Tuning a nanobody's interface with an archaeal ParE toxin

The starting design is a 125-residue nanobody that sits with its CDR2 and CDR3 loops against ParE, the toxin of an archaeal type II toxin-antitoxin system, parDE. All structures and outcomes here are computational predictions, not measurements.

Target sequence: MTYKAFFTPTFEKQLKQAKKKDKTLSDRLKKSIKKVCENHEAGKPLKHDLKGTRRIHLNPFVLVYSIEGETVAFHYYEHHDKAY

Starting nanobody: QVQLVESGGGSVQAGGSLRLSCAASGKTFSINNMGWFRQAPGKEREGVAALSVSVGFTYYADSVKGRFTVSLDNAKNTVYLQMNSLKPEDTALYYCAASTSKIFVFLDVNGYYYWGQGTQVTVSA

The two are predicted to dock like this:
């Protein structure tokens, strides 16, 4: 079962910028979106994680998302040094 | 309201290519989901490809992955389905669909509110 996706305004802006500036990152982000929506438990919580929030690694970045019902909300990605 | 008109269907031999077009008109600025569906005789309508208008994210049914490409021309409010390496199993009536939902619904047929009339694709062996 594939979960639905909500892209927050922050994440939409990041995706548009990645598409223009870094096609490889854009493609990796798209693969991660698909992976998470097909298996929402693919990411894991970090030590400072709020309940319901998950992260999937895209070295050197992490992609942060949450799940509400059958919808995955993609919040943002950032360099993993800042995510801690 | 949104109206969708498909074109580009036809007959082709296996291994061939076709490009379908779907022109959207009306309140198109509110469309966030565009998709292609198909229905063969005696079968249920199934999802083929979907696109998120806001970010250009695309998703494909496993049966067409690597062979079909969905794309959007925002200036013309037109979505395309490029179909390569066609097989007899691809024979179907192909529908364009759209939704104004802010949530990307992938290939969930129930998430699409506007539908075209369909364009026939026939692939002979």
């Amino acid at each position: 079962m594939t979960y639905k996706a909500f892209f927050t305004p922050t994440f939409e802006k990041q995706l548009k910028q990645a598409k223009k500036k870094d096609k490889t990152l854009s493609d990796r982000l798209k693969k991660s979106i698909k992976k998470v929506c097909e298996n929402h438990e693919a990411g894991k919580p970090l030590k400072h994680d709020l309940k319901g929030t998950r992260r999937i690694h895209l070295n050197p970045f992490v992609l942060v998302y949450s799940i509400e019902g059958e919808t995955v909300a993609f919040h943002y990605y950032e360099h993993h040094d800042k995510a801690y | 309201q949104v109206q969708l008109v498909e074109s580009g269907g036809g007959s082709v031999q296996a291994g061939g290519s076709l490009r379908l077009s779907c022109a959207a008109s009306g309140k198109t600025f509110s469309i966030n989901n565009m998709g292609w569906f198909r229905q063969a005789p005696g079968k249920e309508r199934e999802g083929v490809a979907a696109l998120s208008v806001s970010v250009g994210f695309t998703y494909y049914a496993d049966s067409v992955k690597g062979r079909f490409t969905v794309s959007l021309d925002n200036a013309k409010n037109t979505v395309y389905l490029q179909m390569n390496s066609l097989k007899p199993e691809d024979t179907a009536l192909y529908y364009c669909a759209a939704s104004t939902s802010k949530i990307f619904v992938f290939l969930d047929v129930n998430g699409y509110y506007y539908w075209g009339q369909g364009t026939q694709v026939t692939v002979s062996a």

Numbering is sequential along each chain, not by an antibody scheme. CDR2 mainly meets the target's helices. Its Ser54 hydrogen-bonds to target Glu12, Val55 rests against target Phe7, Glu12 and Leu15, and Phe57 lies among target Phe7, Lys30, Ile33 and Lys34. Binder Tyr59 leans on target Lys34 and hydrogen-bonds to target Glu38, while framework Lys65 puts a like charge near that same lysine.

CDR3 mainly meets the strands. Its Ile103 touches target Lys4 and Thr71, Phe104 makes a backbone-to-backbone hydrogen bond with target Ala5, and Val105 lies against target Lys4. Binder Phe106 nestles among target Thr2, Lys4, Ala5 and Cys37. Each candidate is built on the current lead, initially this design, and mutations always refer to the nanobody.

When I103L/D108A is modeled, the complex is strongly destabilized. In the lead, binder Ile103 contacts target Lys4 and Thr71, and binder Asp108 only grazes that lysine. The candidate cannot be placed reliably on the target. Altered branching at 103 or the loss of a negative charge near a lysine could matter, but the pair does not separate them.

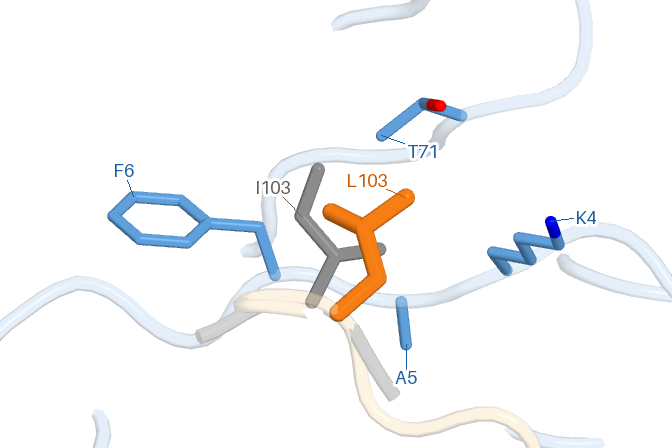
I103L beside target Lys4, Ala5, Phe6 and Thr71, with the old side chain gray, the new one orange and target residues blue. These views use one predicted model apiece and draw its polar contacts as dashes; the text follows the consensus of the predictions, so the two can differ.

Under S54A/V55T/F104I/F106V, interaction with the target is predicted to be heavily disfavored. Alanine removes the hydroxyl facing target Glu12, threonine brings polarity beside target Phe7 and Leu15, and CDR3 gives up its rings near target Ala5. No dependable binding pose emerges, and no single mutation can be blamed.

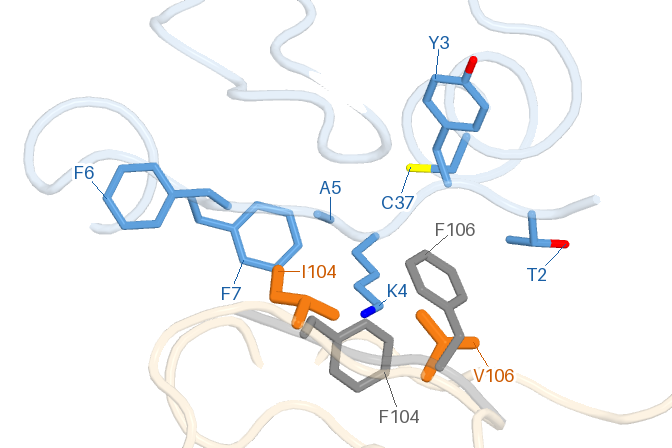
F106V and F104I laid onto the earlier pose, near target Thr2 through Phe7 and Cys37.

Against the current lead, I103T/F106Y loses by a wide margin on predicted affinity. Both mutations add a hydroxyl to a nonpolar CDR3 contact, one by target Lys4 and Thr71, the other by target Ala5 and Cys37. Burying a hydroxyl without a partner is costly, which may apply here, though the new contacts are too uncertain to tell.

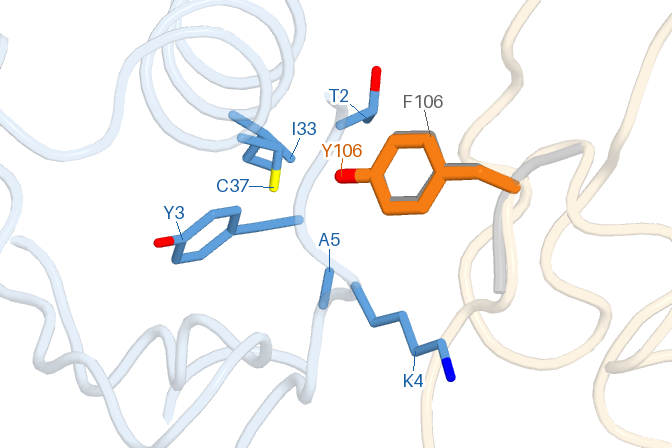
F106Y laid onto the earlier pose, among target Thr2 through Ala5, Ile33 and Cys37.

Comparing G56P/F57Y with the current lead gives the lead a large advantage in predicted binding. Binder Gly56 brushes target Lys30, and binder Phe57 reaches the hydrophobic target residues Phe7 and Ile33. Proline restricts a previously flexible backbone, while tyrosine lengthens the ring with a polar tip. Either might explain why the candidate finds no convincing placement.

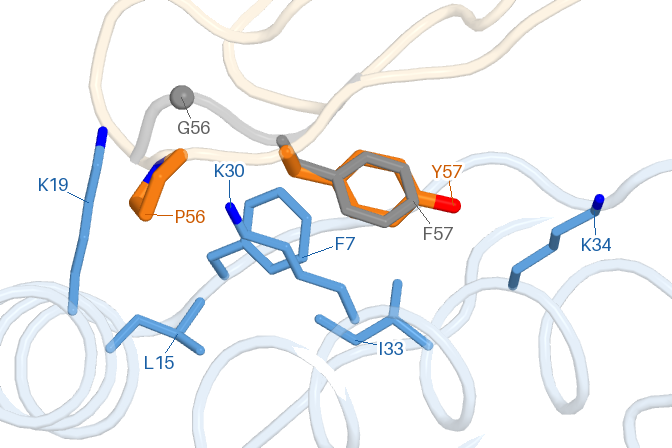
F57Y and G56P laid onto the earlier pose, near target Phe7, Lys30, Ile33 and Lys34.

Predicted binding deteriorates after Y59E. The CDR2 tyrosine lies against target Lys34 and hydrogen-bonds to target Glu38. Glutamate could in principle pair with the lysine, but the model yields no trustworthy arrangement. It probably suffers from losing the ring and from bringing a negative charge toward the target's glutamate.

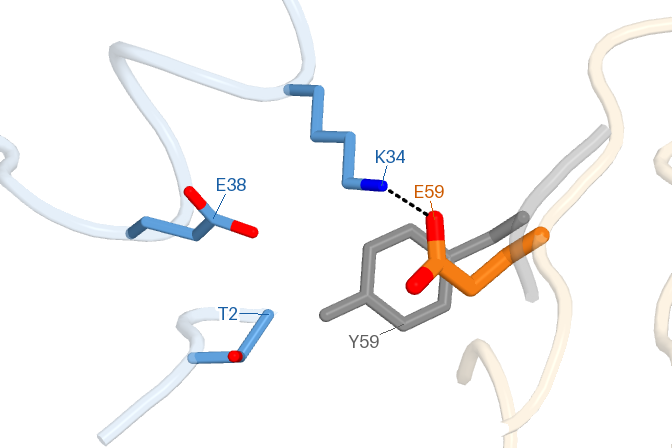
Y59E with target Thr2, Lys34 and Glu38.

If S99T/I103G/V105L/Y112D goes ahead, the current lead is expected to be by far the better binder. Of these CDR3 residues, Ile103 and Val105 both rest on target Lys4, whereas Ser99 and Tyr112 have no lasting target contact. The candidate's position is unresolved, so changed packing cannot be distinguished from a change in loop shape.

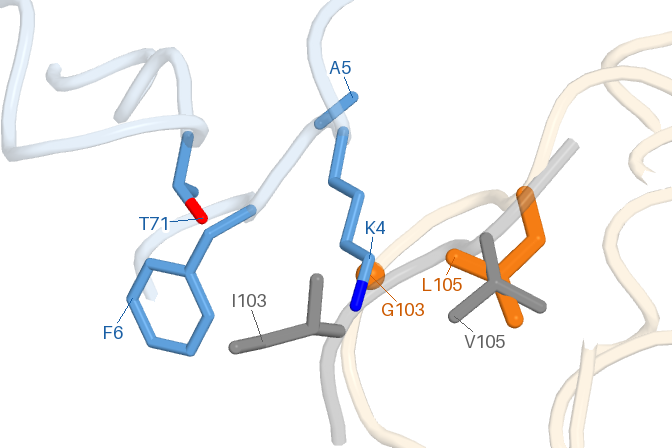
I103G and V105L beside target Lys4, Ala5, Phe6 and Thr71.

When F104Y/F106S is modeled, the complex is greatly destabilized. Tyrosine keeps a ring at 104, beside target Ala5, but serine removes the one that fits among target Thr2, Lys4, Ala5 and Cys37. That lost bulk is a plausible cause, although the mutations come together and leave no reliable pose to inspect.

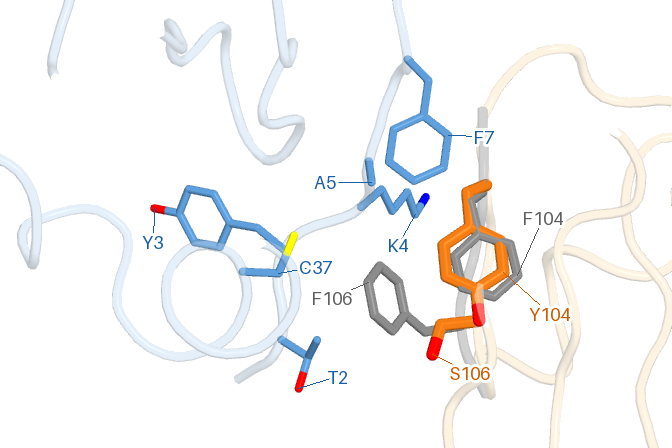
F104Y and F106S laid onto the earlier pose, near target Thr2 through Ala5, Phe7 and Cys37.

Under F106K, interaction with the target is predicted to be strongly disfavored. This mutation isolates position 106, and it alone is enough to leave the docking uncertain. A flexible, positively charged chain is probably a poor substitute for a flat nonpolar ring against target Ala5 and Cys37, especially with target Lys4 alongside.

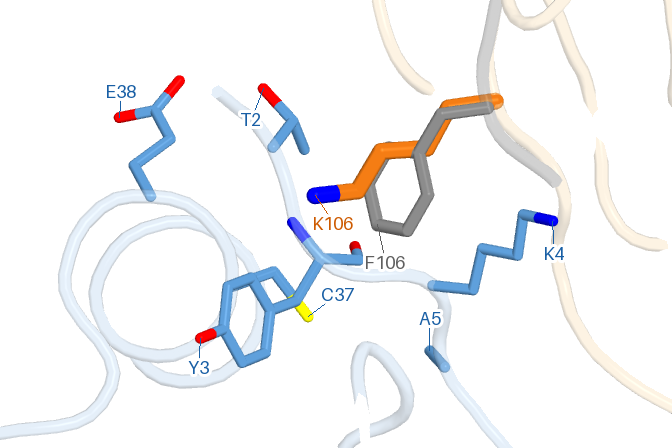
F106K laid onto the earlier pose, among target Thr2 through Ala5, Cys37 and Glu38.

Against the current lead, V55G loses heavily on computed affinity. The CDR2 valine covers target Phe7, Glu12 and Leu15, and without it the model settles on no clear pose. Glycine both removes the side chain and loosens the backbone, suggesting that valine supplies hydrophobic packing, a steadier loop, or both.

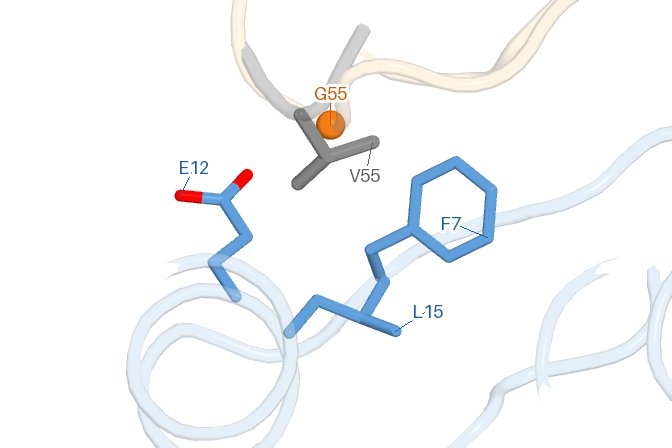
V55G laid onto the earlier pose, beside target Phe7, Glu12 and Leu15.

K102D versus the current lead is roughly a tie in predicted binding. The CDR3 lysine only skims target Phe6, while aspartate sits more fully against it. A charge reversal with so little effect suggests that charge matters little here. The mutation is not kept.

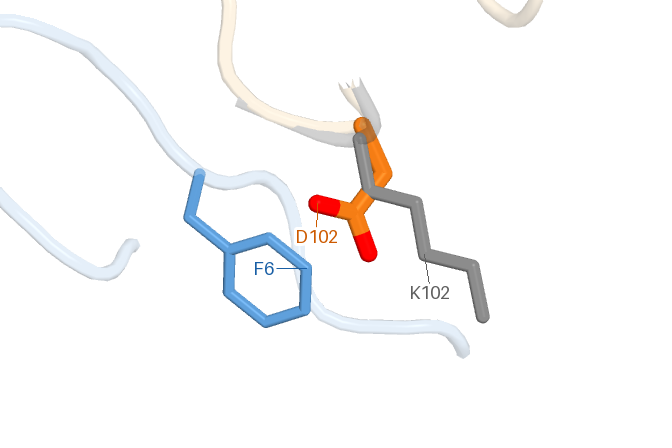
K102D beside target Phe6.

Predicted binding remains comparable after S52V. The CDR2 serine hardly reaches target Phe7, and valine closes up against the ring. A nonpolar side chain suits an aromatic neighbor, and binder Val55 also gains contact with target Lys16, yet the added packing brings no clear benefit. The starting design remains the lead.

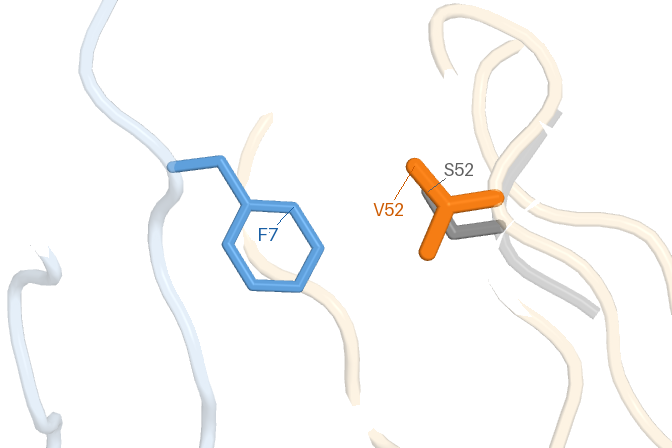
S52V beside target Phe7.

If I103F/F104L goes ahead, the current lead is expected to be about matched as a binder. Binder Phe103 keeps the contacts with target Lys4 and Thr71 and extends to target Ala5 and Phe6. Binder Leu104 preserves both the packing and the backbone bond with target Ala5, so a ring at 104 appears dispensable in this pairing.

CDR2 shifts too. Its Val55 and Thr58 gain backbone hydrogen bonds to target Lys19 and Lys30, respectively, and its Phe57 trades target Phe7 for Leu15. However, binder Val55 leaves target Glu12, and binder Tyr59 loses its bond to target Glu38. Gains and losses may cancel, and neither mutation is carried forward.

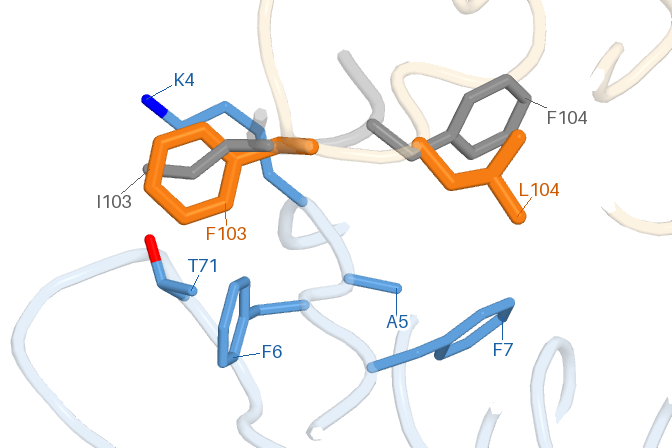
I103F and F104L with target Lys4 through Phe7 and Thr71.

When F106D is modeled, the complex is severely destabilized. The ring's contacts around target Ala5 and Cys37 give way to an undetermined pose. Aspartate might seem a partner for target Lys4, but both charges have now fared badly at 106, which points to a need for nonpolar bulk.

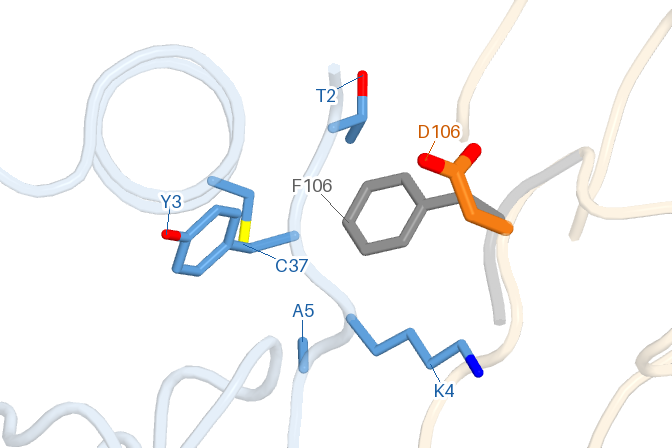
F106D laid onto the earlier pose, among target Thr2 through Ala5 and Cys37.

Under F57L, interaction with the target is predicted to be favored. Leucine keeps the contacts with target Lys30 and Lys34 but no longer reaches target Phe7 or Ile33. Meanwhile, binder Thr58 gains a backbone hydrogen bond to target Lys34, binder Tyr59 settles against target Glu38, and framework Lys65 is no longer close to target Lys34.

The smaller hydrophobic side chain may let CDR2 seat better along the helix, so that its neighbors gain more than it gives up. This candidate becomes the current lead.

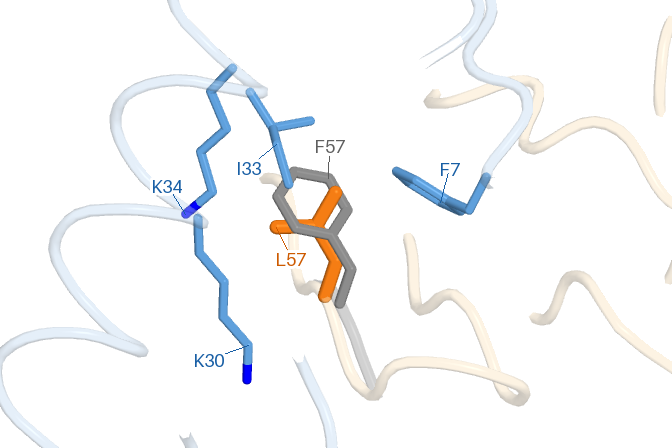
F57L among target Phe7, Lys30, Ile33 and Lys34.

Against the current lead, S52Q/G56D/T58I/I103V wins on predicted affinity. Where binder Gly56 only grazed target Lys30, aspartate makes a backbone hydrogen bond to it and a salt bridge with target Lys19. Binder Gln52 rests on target Phe7, which serine scarcely reached. Binder Ile58 retains the backbone bond to target Lys34, and binder Val103 adds target Phe6 to the existing Lys4 contact.

An acidic residue facing this lysine-rich surface is an attractive explanation, but its contribution is not isolated. All four mutations pass into the new lead.

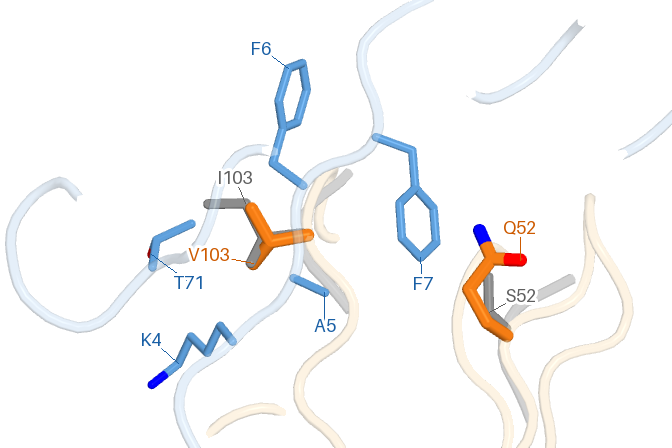
I103V and S52Q with target Lys4 through Phe7 and Thr71.

Comparing F104S with the current lead puts the lead far ahead in predicted binding. Serine keeps the backbone bond with target Ala5 and even adds packing against it, so the contacts do not explain the loss. Since leucine was tolerated alongside I103F, a large nonpolar side chain here may help support CDR3 itself.

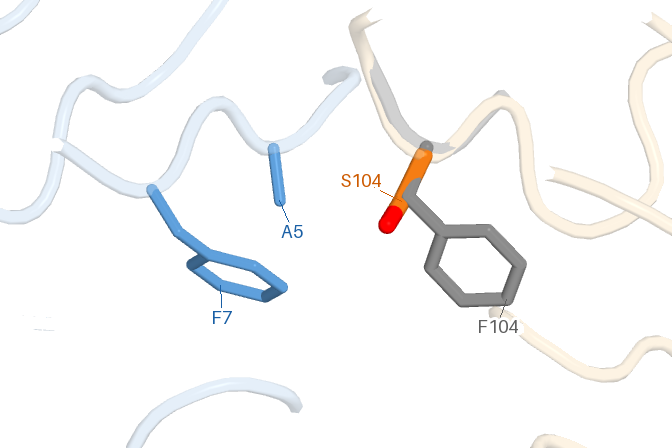
F104S beside target Ala5 and Phe7.

Predicted binding improves after N33Q/V103S. Position 33, in CDR1, has no persistent target contact before or after. At 103, serine stays against target Lys4 but gives up valine's contact with target Phe6. These contacts do not account for the gain, and neither mutation can take sole credit. Both enter the current lead.

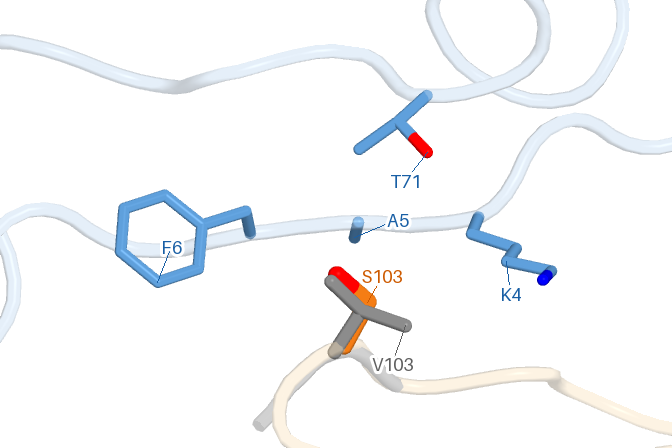
V103S beside target Lys4, Ala5, Phe6 and Thr71.

If S54N/Y59F/F104M/F106Y goes ahead, the current lead is expected to be much the stronger binder. The mutations alter the hydrogen-bond partner of target Glu12, remove the hydroxyl facing target Glu38, and replace the ring at 104. They also add a hydroxyl where binder Phe106 meets target Thr2 through Ala5 and Cys37. No credible pose results. Both candidates containing F106Y fare very poorly, but neither tests it alone.

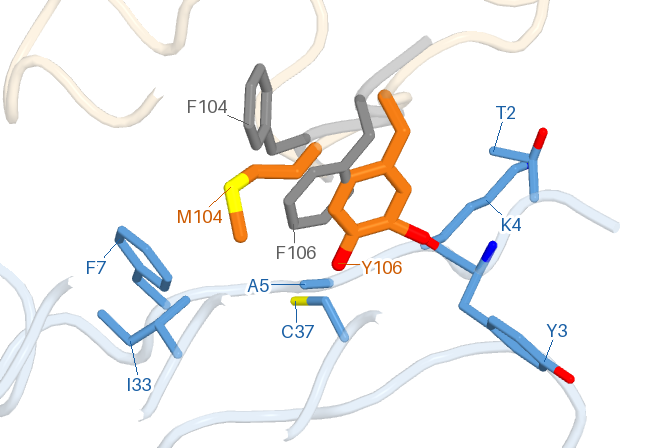
F106Y and F104M near target Thr2 through Ala5, Phe7, Ile33 and Cys37.

When S103D is modeled, the stability of the complex is essentially unaffected. Aspartate keeps serine's contact with target Lys4 and adds a hydrogen bond to target Thr71. The new bond may only repay the cost of drawing a charged group out of water, and the lead keeps serine.

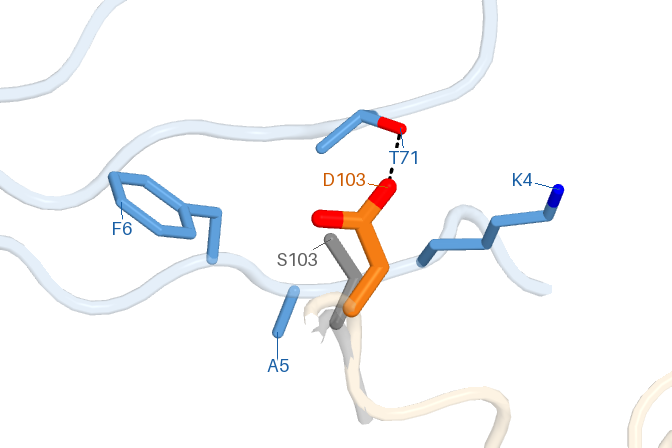
S103D beside target Lys4, Ala5, Phe6 and Thr71.

The best design overall carries N33Q/S52Q/G56D/F57L/T58I/I103S. It is predicted to bind far better than the starting design, and its interface is modeled with confidence.

Final nanobody: QVQLVESGGGSVQAGGSLRLSCAASGKTFSINQMGWFRQAPGKEREGVAALQVSVDLIYYADSVKGRFTVSLDNAKNTVYLQMNSLKPEDTALYYCAASTSKSFVFLDVNGYYYWGQGTQVTVSA

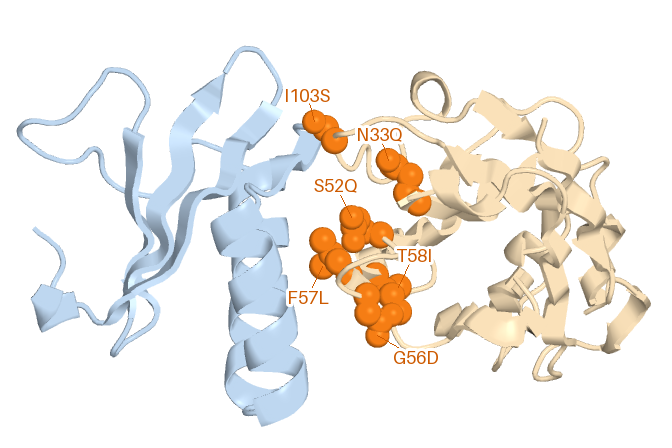
The whole final complex, with the target pale blue, the binder pale orange and side chains that differ from the start as orange spheres.

Along this target's strands, the predictions favor phenylalanine at binder position 106, set against target Thr2 through Ala5 and Cys37. They also favor a large nonpolar residue at 104, whose backbone bonds to target Ala5. Binder Val105 and Ser103 rest on target Lys4, though 103 accepts varied side chains, and extra contacts there do not reliably help.

Along the helices, the predictions favor binder Val55 against target Phe7 and Leu15, leucine over phenylalanine at 57 against target Lys30 and Lys34, and binder Tyr59 spanning target Lys34 and Glu38. The preferred model also pairs binder Gln52 with target Phe7, binder Ser54 with target Glu12, binder Asp56 with target Lys19, and binder Ile58 with target Lys34 through a backbone bond, although none of these is tested alone.

The predictions argue against a charge at 106, serine at 104, glycine at 55 and glutamate at 59, and less directly against tyrosine at 106. They favor keeping the nonpolar anchors intact while fitting CDR2 to the target's lysine-rich helices.